Mutating a nanobody against a helix-turn-helix protein

The target, an HTH cro/C1-type domain-containing protein from Bacteroidota: MTKISKEDNVFLKALGKRIRDIRKEKGFTQVELGDMIDMEKPNMNRLEKGGTNPTILTLKKICIALGITLDYLLLDLQQND

The starting binder, a nanobody (VHH) of 126 residues: QVQLQESGGGLVQAGGSLRLSCAASERISDDYIMGWFRQGPGKEREFAAAIFLIEDFTYYADSVKGRFTISRDNDKNTVYLQMNSLKPDDTAVYYCAAVEWEKSGNPGRPAAYDYWGQGTQVTVSS

The predicted pose of the binder on its target:
């Protein structure tokens, strides 16, 4: 059982921010997106702040709900600006 | 261009059931979202239910959750809304709507949809 590295924590925060930005752009509240993927608002908020390591299946559900592909979600994480 | 036609509306007593159908003019690909909206007298059009055809993923307004079920027929260009335990407040014109999955914003909003049916009246008597 291994703690999350500094590099992994940076990645999780970038992923969470990207999800939050897309959610806002698409016009969803955290409650609305969470309801669509069976995730309570506190868990949705924690994910968007980089506080969890979501499963790939959770990311798939998020992408379906937001109308994006998984590669679209992940590709932009290569940029730090 | 996709054309949508609702059917199955009518008059029903409170506690009863109706099934609405939405037929599309052409095959609906799995990359569509289909939704049902309703508009009661003097009210704005409000969300009832949606289905994401890519995974048969469904989403409901709180006011209908547990009473309404959205589904589709894989062999036909048809989406259904099964309405159970109907209440007088469910009285409305019901509209079917569609949008390509990647073009949608929030599917709970009418503005997310590009294609609309003409509506079918549902009247629930007390």
């Amino acid at each position: 059982m291994t703690k999350i590295s500094k590099e992994d924590n940076v990645f999780l925060k970038a992923l969470g921010k990207r999800i939050r930005d897309i959610r806002k752009e698409k016009g969803f509240t955290q409650v609305e997106l969470g309801d669509m993927i069976d995730m309570e608002k506190p868990n949705m908020n924690r994910l968007e702040k980089g506080g969890t390591n979501p499963t790939i299946l959770t990311l798939k559900k998020i992408c379906i709900a937001l109308g994006i592909t998984l590669d679209y979600l992940l590709l932009d994480l290569q940029q730090n600006d | 261009q996709v054309q949508l036609q609702e059917s199955g509306g009518g008059l029903v007593q409170a506690g009863g059931s109706l099934r609405l159908s939405c037929a599309a003019s052409e095959r609906i690909s799995d990359d569509y979202i289909m939704g049902w909206f309703r508009q009661g007298p003097g009210k704005e059009r409000e969300f009832a239910a949606a289905i994401f055809l890519i995974e048969d993923f469904t989403y409901y307004a709180d006011s209908v959750k547990g009473r309404f079920t959205i589904s589709r027929d894989n062999d036909k260009n048809t989406v259904y809304l099964q309405m159970n335990s109907l209440k007088p407040d469910d009285t409305a014109v019901y509209y079917c709507a569609a949008v390509e999955w990647e073009k949608s914003g929030n599917p709970g909003r009418p503005a997310a949809y590009d294609y609309w049916g003409q509506g079918t009246q549902v009247t629930v008597s007390s």

Residues are numbered sequentially along each chain, with no antibody numbering scheme. The site spans helical target residues, including K26, E32, M36, I64 and A65, and the loop residues G27, F28, G67, I68 and T69. The binder's CDR2 lies against target M36, I64 and A65, while its CDR3 reaches both loops and E32.

All structures here are computed, and every effect on binding reflects how a prediction model rates the interface, with nothing measured. Each design mutates the reference, meaning the best binder so far, and is compared with it.

1. What does F52M/P107F do to the starting binder? F52 in CDR2 rests on target M36, I64 and A65, and P107 in CDR3 rests on target F28 and M36. The design ranks worse and has no reliable placement on the target. Losing a flat ring or crowding the proline's position could each be responsible.

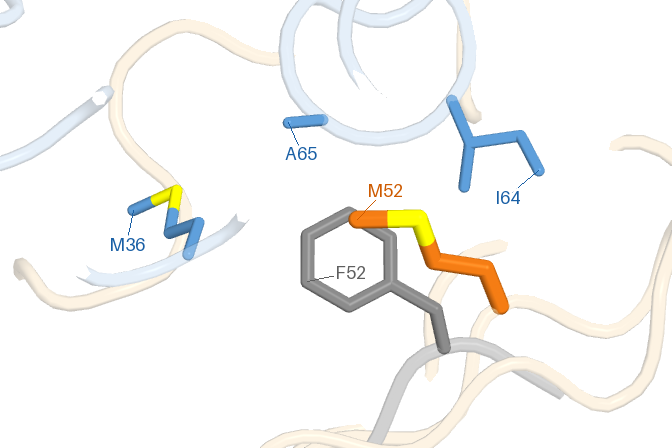
F52M beside target M36, I64 and A65, with the old side chain gray, the new one orange and target residues blue, as in all close-ups. Each close-up shows one of several predicted models, with close polar atoms joined by dashes; the text counts only contacts that most of the models share.

2. How does I54P fare, at a CDR2 position that only grazes target I64? It is predicted to bind worse. P54 makes no consistent contact, and binder N106, over in CDR3, loses its hydrogen bonds to the backbone of target K26 and G27. Proline restricts the backbone, so it may reshape CDR2 and shift how the whole binder sits.

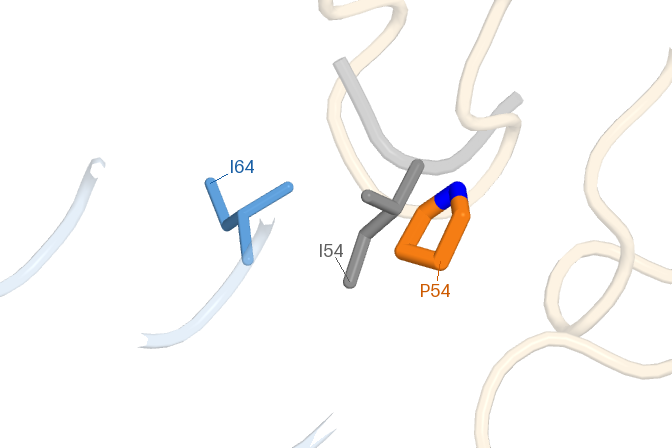
I54P beside target I64.

3. What happens with I54A/N106R? I54 again just brushes target I64, while N106 in CDR3 lies against target F28 and hydrogen-bonds to E32 and the backbone of K26 and G27. This design ranks far worse, with no trustworthy pose. Disrupting the N106 bonds is a plausible cause, although I54A may contribute.

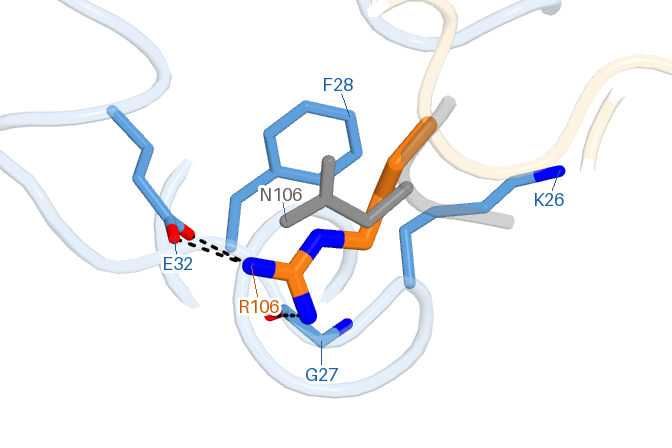
N106R with target K26, G27, F28 and E32.

4. What is the effect of Y59S/W101T? Y59 in CDR2 leans on target M36. W101 in CDR3 covers target I64, G67 and I68 and hydrogen-bonds to the I64 backbone. The pair is predicted to be very damaging, and the binder's position becomes uncertain. Both mutations swap a large aromatic for a small polar side chain, probably leaving too little surface to bury.

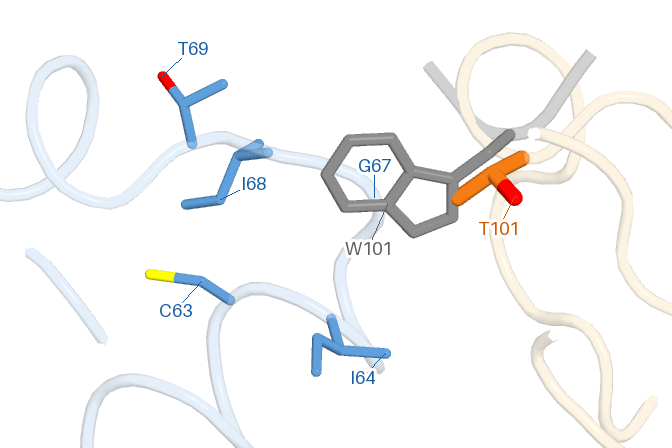
W101T with target C63, I64, G67, I68 and T69.

5. Where does F52Y/P107A leave the binder? F52 contacts target M36, I64 and A65, and P107 contacts target F28 and M36. The design ranks about the same, so the reference stays. Y52 keeps the phenylalanine's contacts, while A107 only skims F28. Both mutations may be harmless, or a gain at one may offset a loss at the other.

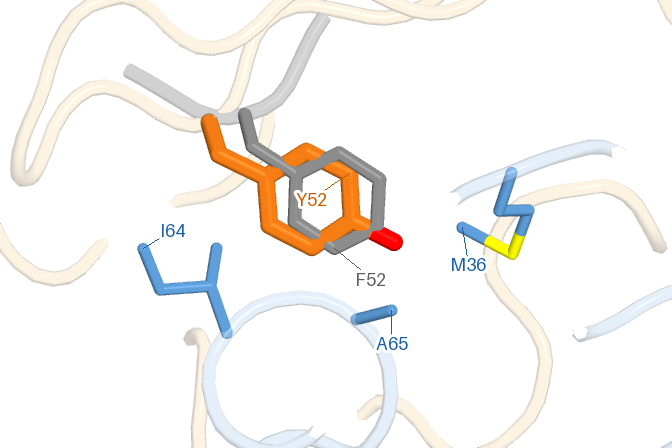
F52Y with target M36, I64 and A65.

6. What does Y59R do, where the CDR2 tyrosine lies on target M36? The modelled interaction gets weaker. R59 still touches M36 and binder F57 gains contact with target A65, so the contacts do not explain the drop. Target E32 and D35 are nearby, but no salt bridge to the arginine appears.

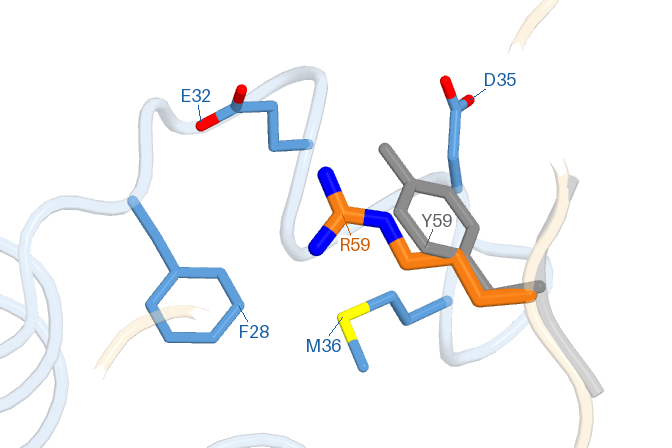
Y59R with target F28, E32, D35 and M36.

7. How does the interface respond to W101P? The CDR3 tryptophan spreads over target I64, G67 and I68 and bonds to the I64 backbone. The design is inferior by the score. P101 makes only glancing contact with target K26 and G67. It has neither the broad ring nor a hydrogen-bond donor, which likely accounts for the loss.

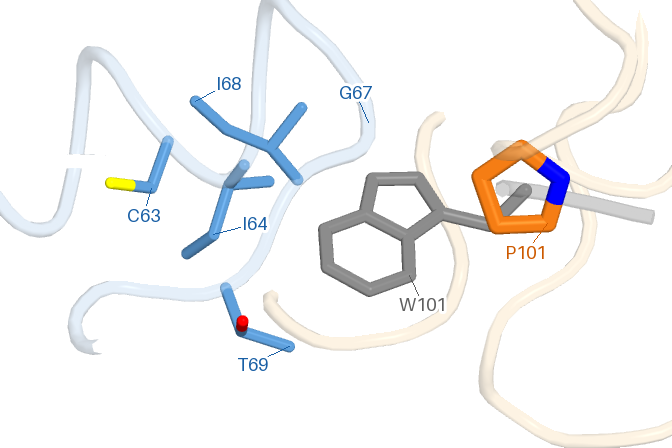
W101P with target C63, I64, G67, I68 and T69.

8. What about N106R alone? The asparagine sits against target F28 and bonds to K26, G27 and E32. This design is predicted to bind worse and finds no dependable pose, so the mutation does harm even without I54A. Arginine could in principle pair with E32, but it is probably too long for a spot where a short amide fits close to the target backbone.

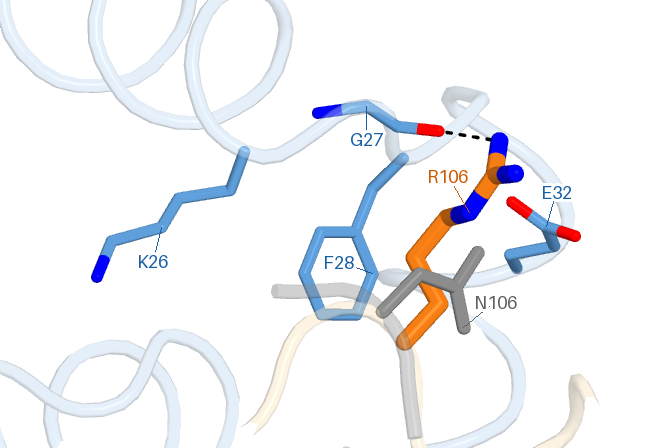
N106R with target K26, G27, F28 and E32.

9. What follows from V99T, at a CDR3 position with no regular target contact? It is predicted to be tolerated, ranking about level with the reference, and is not carried forward. T99 also stays clear of the target. Threonine has nearly the shape of valine, so the loop presumably changes little.

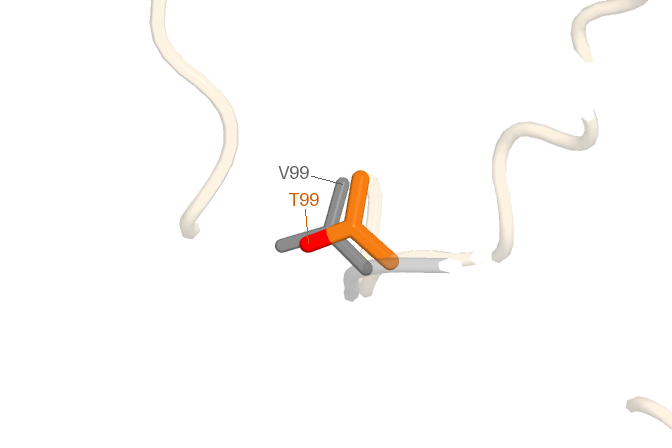
V99T, with no target residue close enough to be drawn.

10. How does F57I/Y59I compare? Both CDR2 aromatics rest against target M36. The design ranks worse, and its docking is uncertain. Isoleucine is hydrophobic, but it is shorter and branched, so at one or both positions greasiness alone seems not to replace a ring.

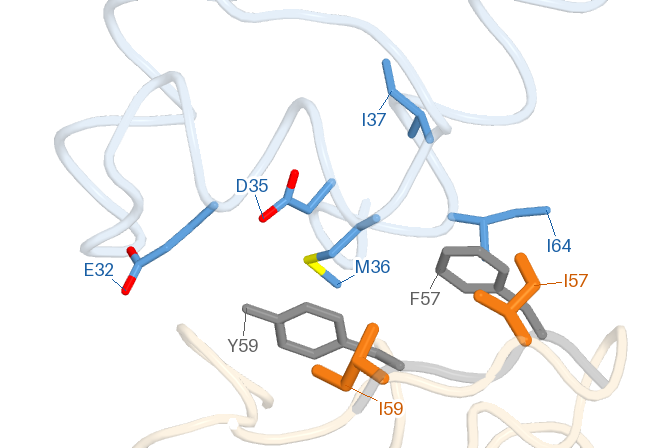
F57I/Y59I with target E32, D35, M36, I37 and I64.

11. What comes of W101Q/P107F? In CDR3, W101 contacts target I64, G67 and I68, and P107 contacts target F28 and M36. The combination is predicted to be damaging and yields no convincing pose. Glutamine can donate a hydrogen bond but lacks tryptophan's surface, and phenylalanine may be too bulky at 107. Their effects cannot be separated.

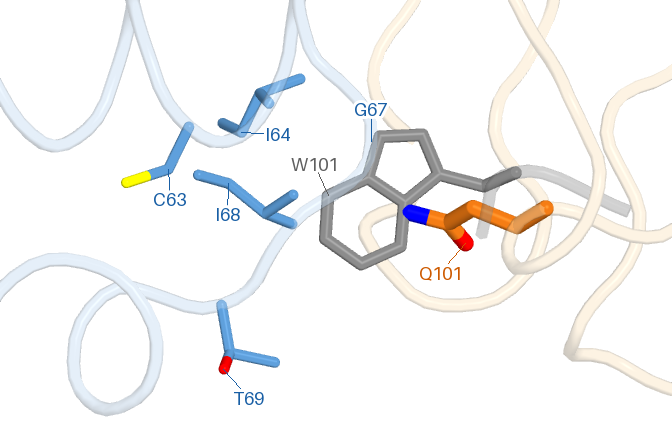
W101Q with target C63, I64, G67, I68 and T69.

12. What does E102L do? This CDR3 glutamate lightly touches target K26, G67 and T69. The design ranks better and becomes the reference. L102 settles against target I68, next to binder W101. The likely benefit is that a charge with no firm partner gives way to a hydrophobic contact.

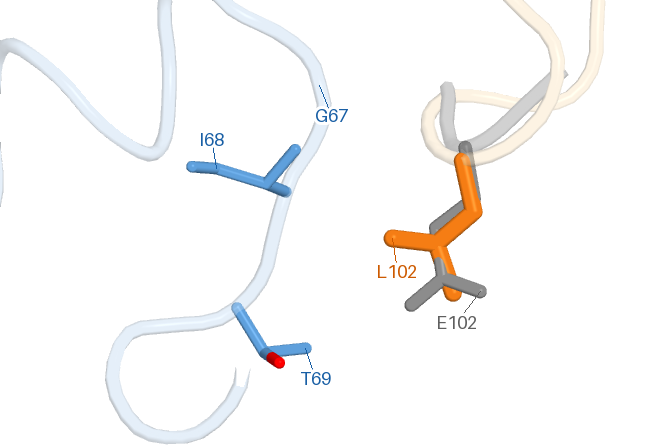
E102L with target G67, I68 and T69.

13. With L102 in place, how does P107R/R109Y perform? In CDR3, P107 lies on target F28 and M36, and R109 forms a salt bridge with target E32. The design is predicted to bind far worse and cannot be placed with confidence. It puts a charge against nonpolar residues and removes the salt-bridge partner of E32, and either could be costly.

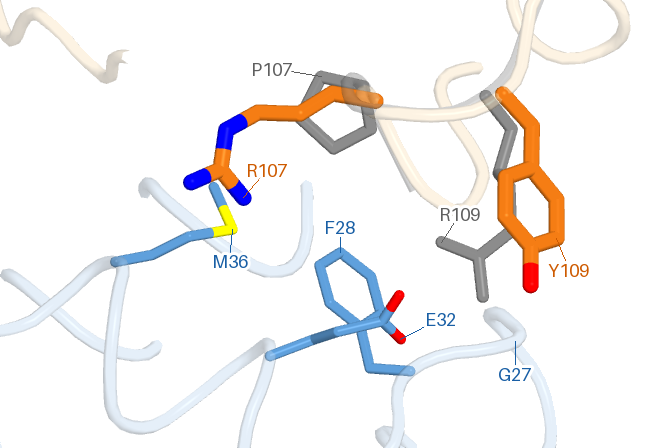
P107R/R109Y laid onto the earlier design's pose, with target G27, F28, E32 and M36.

14. What is the result of E55V/F57W in CDR2? E55 forms a salt bridge with target K60 and touches I64, while F57 now contacts target M36 and I64. The modelled interaction gets stronger, and both mutations join the reference. V55 keeps the I64 contact, W57 lies against target I37, K61 and I64, and binder F52 loses touch with M36. Broader nonpolar coverage around I64 may outweigh the lost salt bridge, though neither mutation is tested alone.

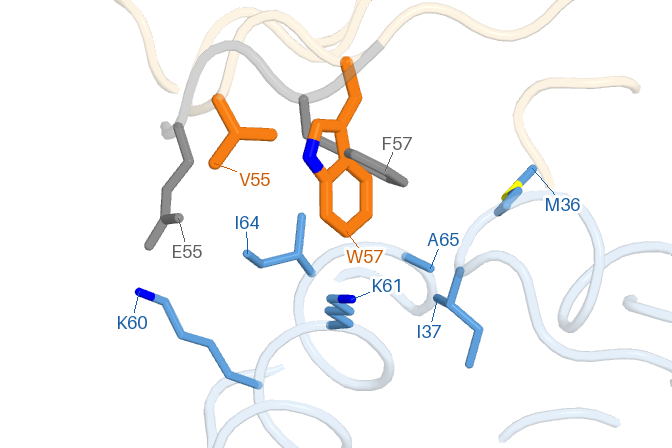
E55V/F57W with target M36, I37, K60, K61, I64 and A65.

15. How does F52Y/G108L turn out? F52 now rests on target I64 and A65, and G108 in CDR3 has no stable target contact. The design is superior by the score, and both mutations are kept. Y52 retains those contacts and adds a hydrogen bond to the A65 backbone, while L108 reaches target E32 and M36. Either may help. F52Y brings no net gain in design 5, but there it has a different partner mutation and lacks this bond.

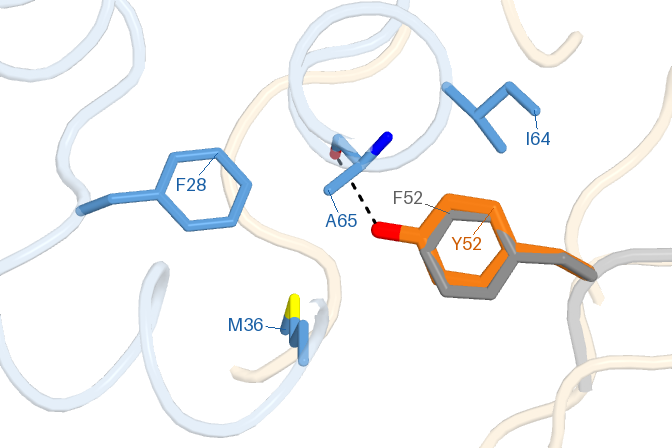
F52Y with target F28, M36, I64 and A65.

16. What does W101G do to this reference? The tryptophan still covers target I64, G67 and I68 and bonds to the I64 backbone. The design ranks worse. G101 just grazes G67, and binder Y59 leaves target M36. Binder W57 gains contact with target I37, and L102 with target T69, but these apparently cannot make up for the missing ring and its bond.

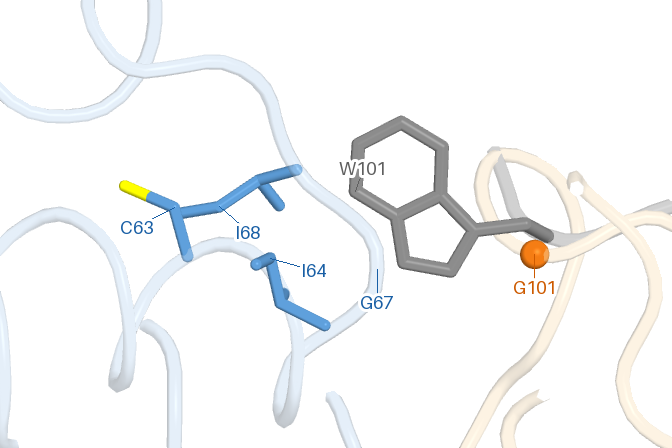
W101G with target C63, I64, G67 and I68.

17. What happens with Y52N? The CDR2 tyrosine lies on target I64 and A65 and bonds to the A65 backbone. The mutation is predicted to be very damaging. N52 makes only faint contact with I64. Asparagine can form hydrogen bonds, but it is probably too short to reach A65 and too polar to stand in for the ring.

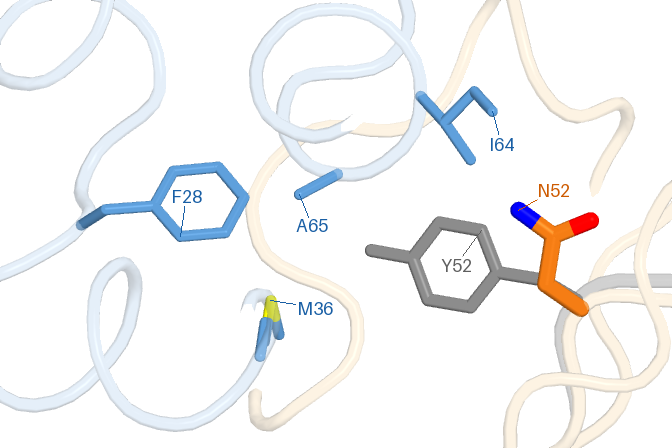
Y52N with target F28, M36, I64 and A65.

18. How does Y52G compare, at the same tyrosine facing target I64 and A65? It ranks far worse than the reference. G52 has no lasting target contact, binder W57 trades target K61 for M36, and binder L108 loses M36. The ring therefore seems to support its neighbours as well as making contacts of its own.

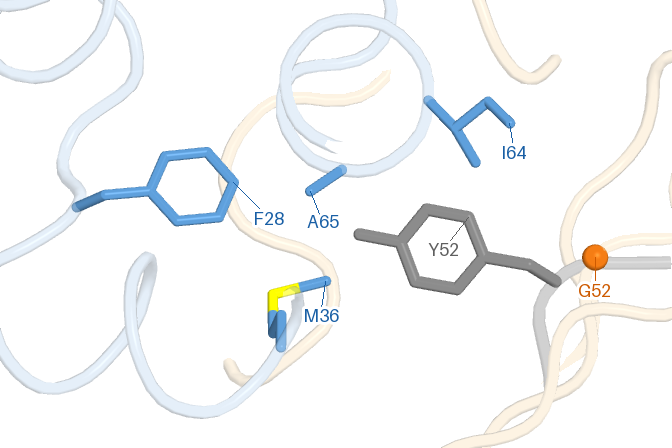
Y52G with target F28, M36, I64 and A65.

19. What is the effect of V55W/W101V? V55 in CDR2 touches target I64, and W101 in CDR3 contacts target I64, G67 and I68, with its bond to the I64 backbone. The modelled interaction gets much weaker. W55 still touches only I64, and V101 keeps only G67. Losing W101 is a likely cause, given designs 7 and 16, but the extra bulk at 55 may also count.

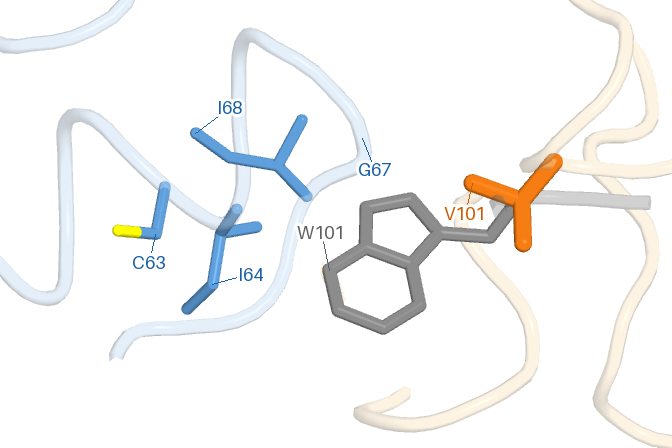
W101V with target C63, I64, G67 and I68.

The best binder overall is design 15, which carries F52Y/E55V/F57W/E102L/G108L. It ranks far better than the start and has a confidently predicted interface.

Its sequence: QVQLQESGGGLVQAGGSLRLSCAASERISDDYIMGWFRQGPGKEREFAAAIYLIVDWTYYADSVKGRFTISRDNDKNTVYLQMNSLKPDDTAVYYCAAVEWLKSGNPLRPAAYDYWGQGTQVTVSS

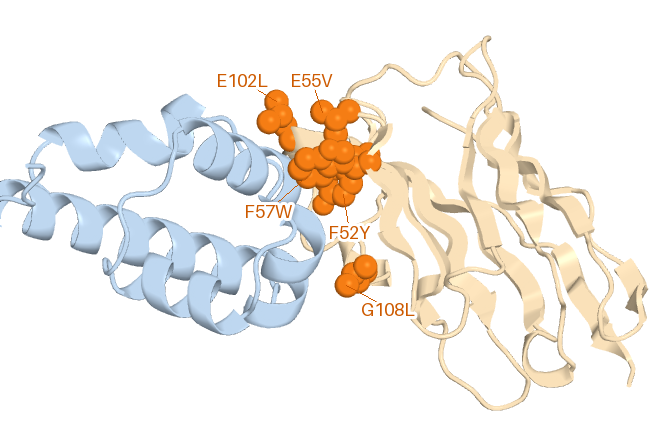
The final complex, with the target pale blue, the binder pale orange and side chains that differ from the start as orange spheres.

For this target, the predictions favor broad hydrophobic coverage around I64, held by hydrogen bonds to the target backbone. Binder position 52 wants an aromatic ring over target I64 and A65, with tyrosine able to bond to A65. Position 101 wants tryptophan, which spans target I64, G67 and I68 and bonds to I64. Beside them, the predictions favor leucine at 102 against target I68, and valine at 55 together with tryptophan at 57 against target I64.

On the other side of the site, the favored binder keeps asparagine at 106 for its bonds to target K26, G27 and E32, and tyrosine at 59 over target D35 and M36. It also has a compact residue at 107 by target F28, leucine at 108 against M36, and arginine at 109 paired with E32, though those three positions are only tested alongside other mutations.

The predictions argue against small residues at binder positions 52 and 101, proline at 54, and arginine at 59 or 106. A nearby acidic target residue is not reason enough to add a positive charge, and a side chain's shape appears to matter as much as its chemistry.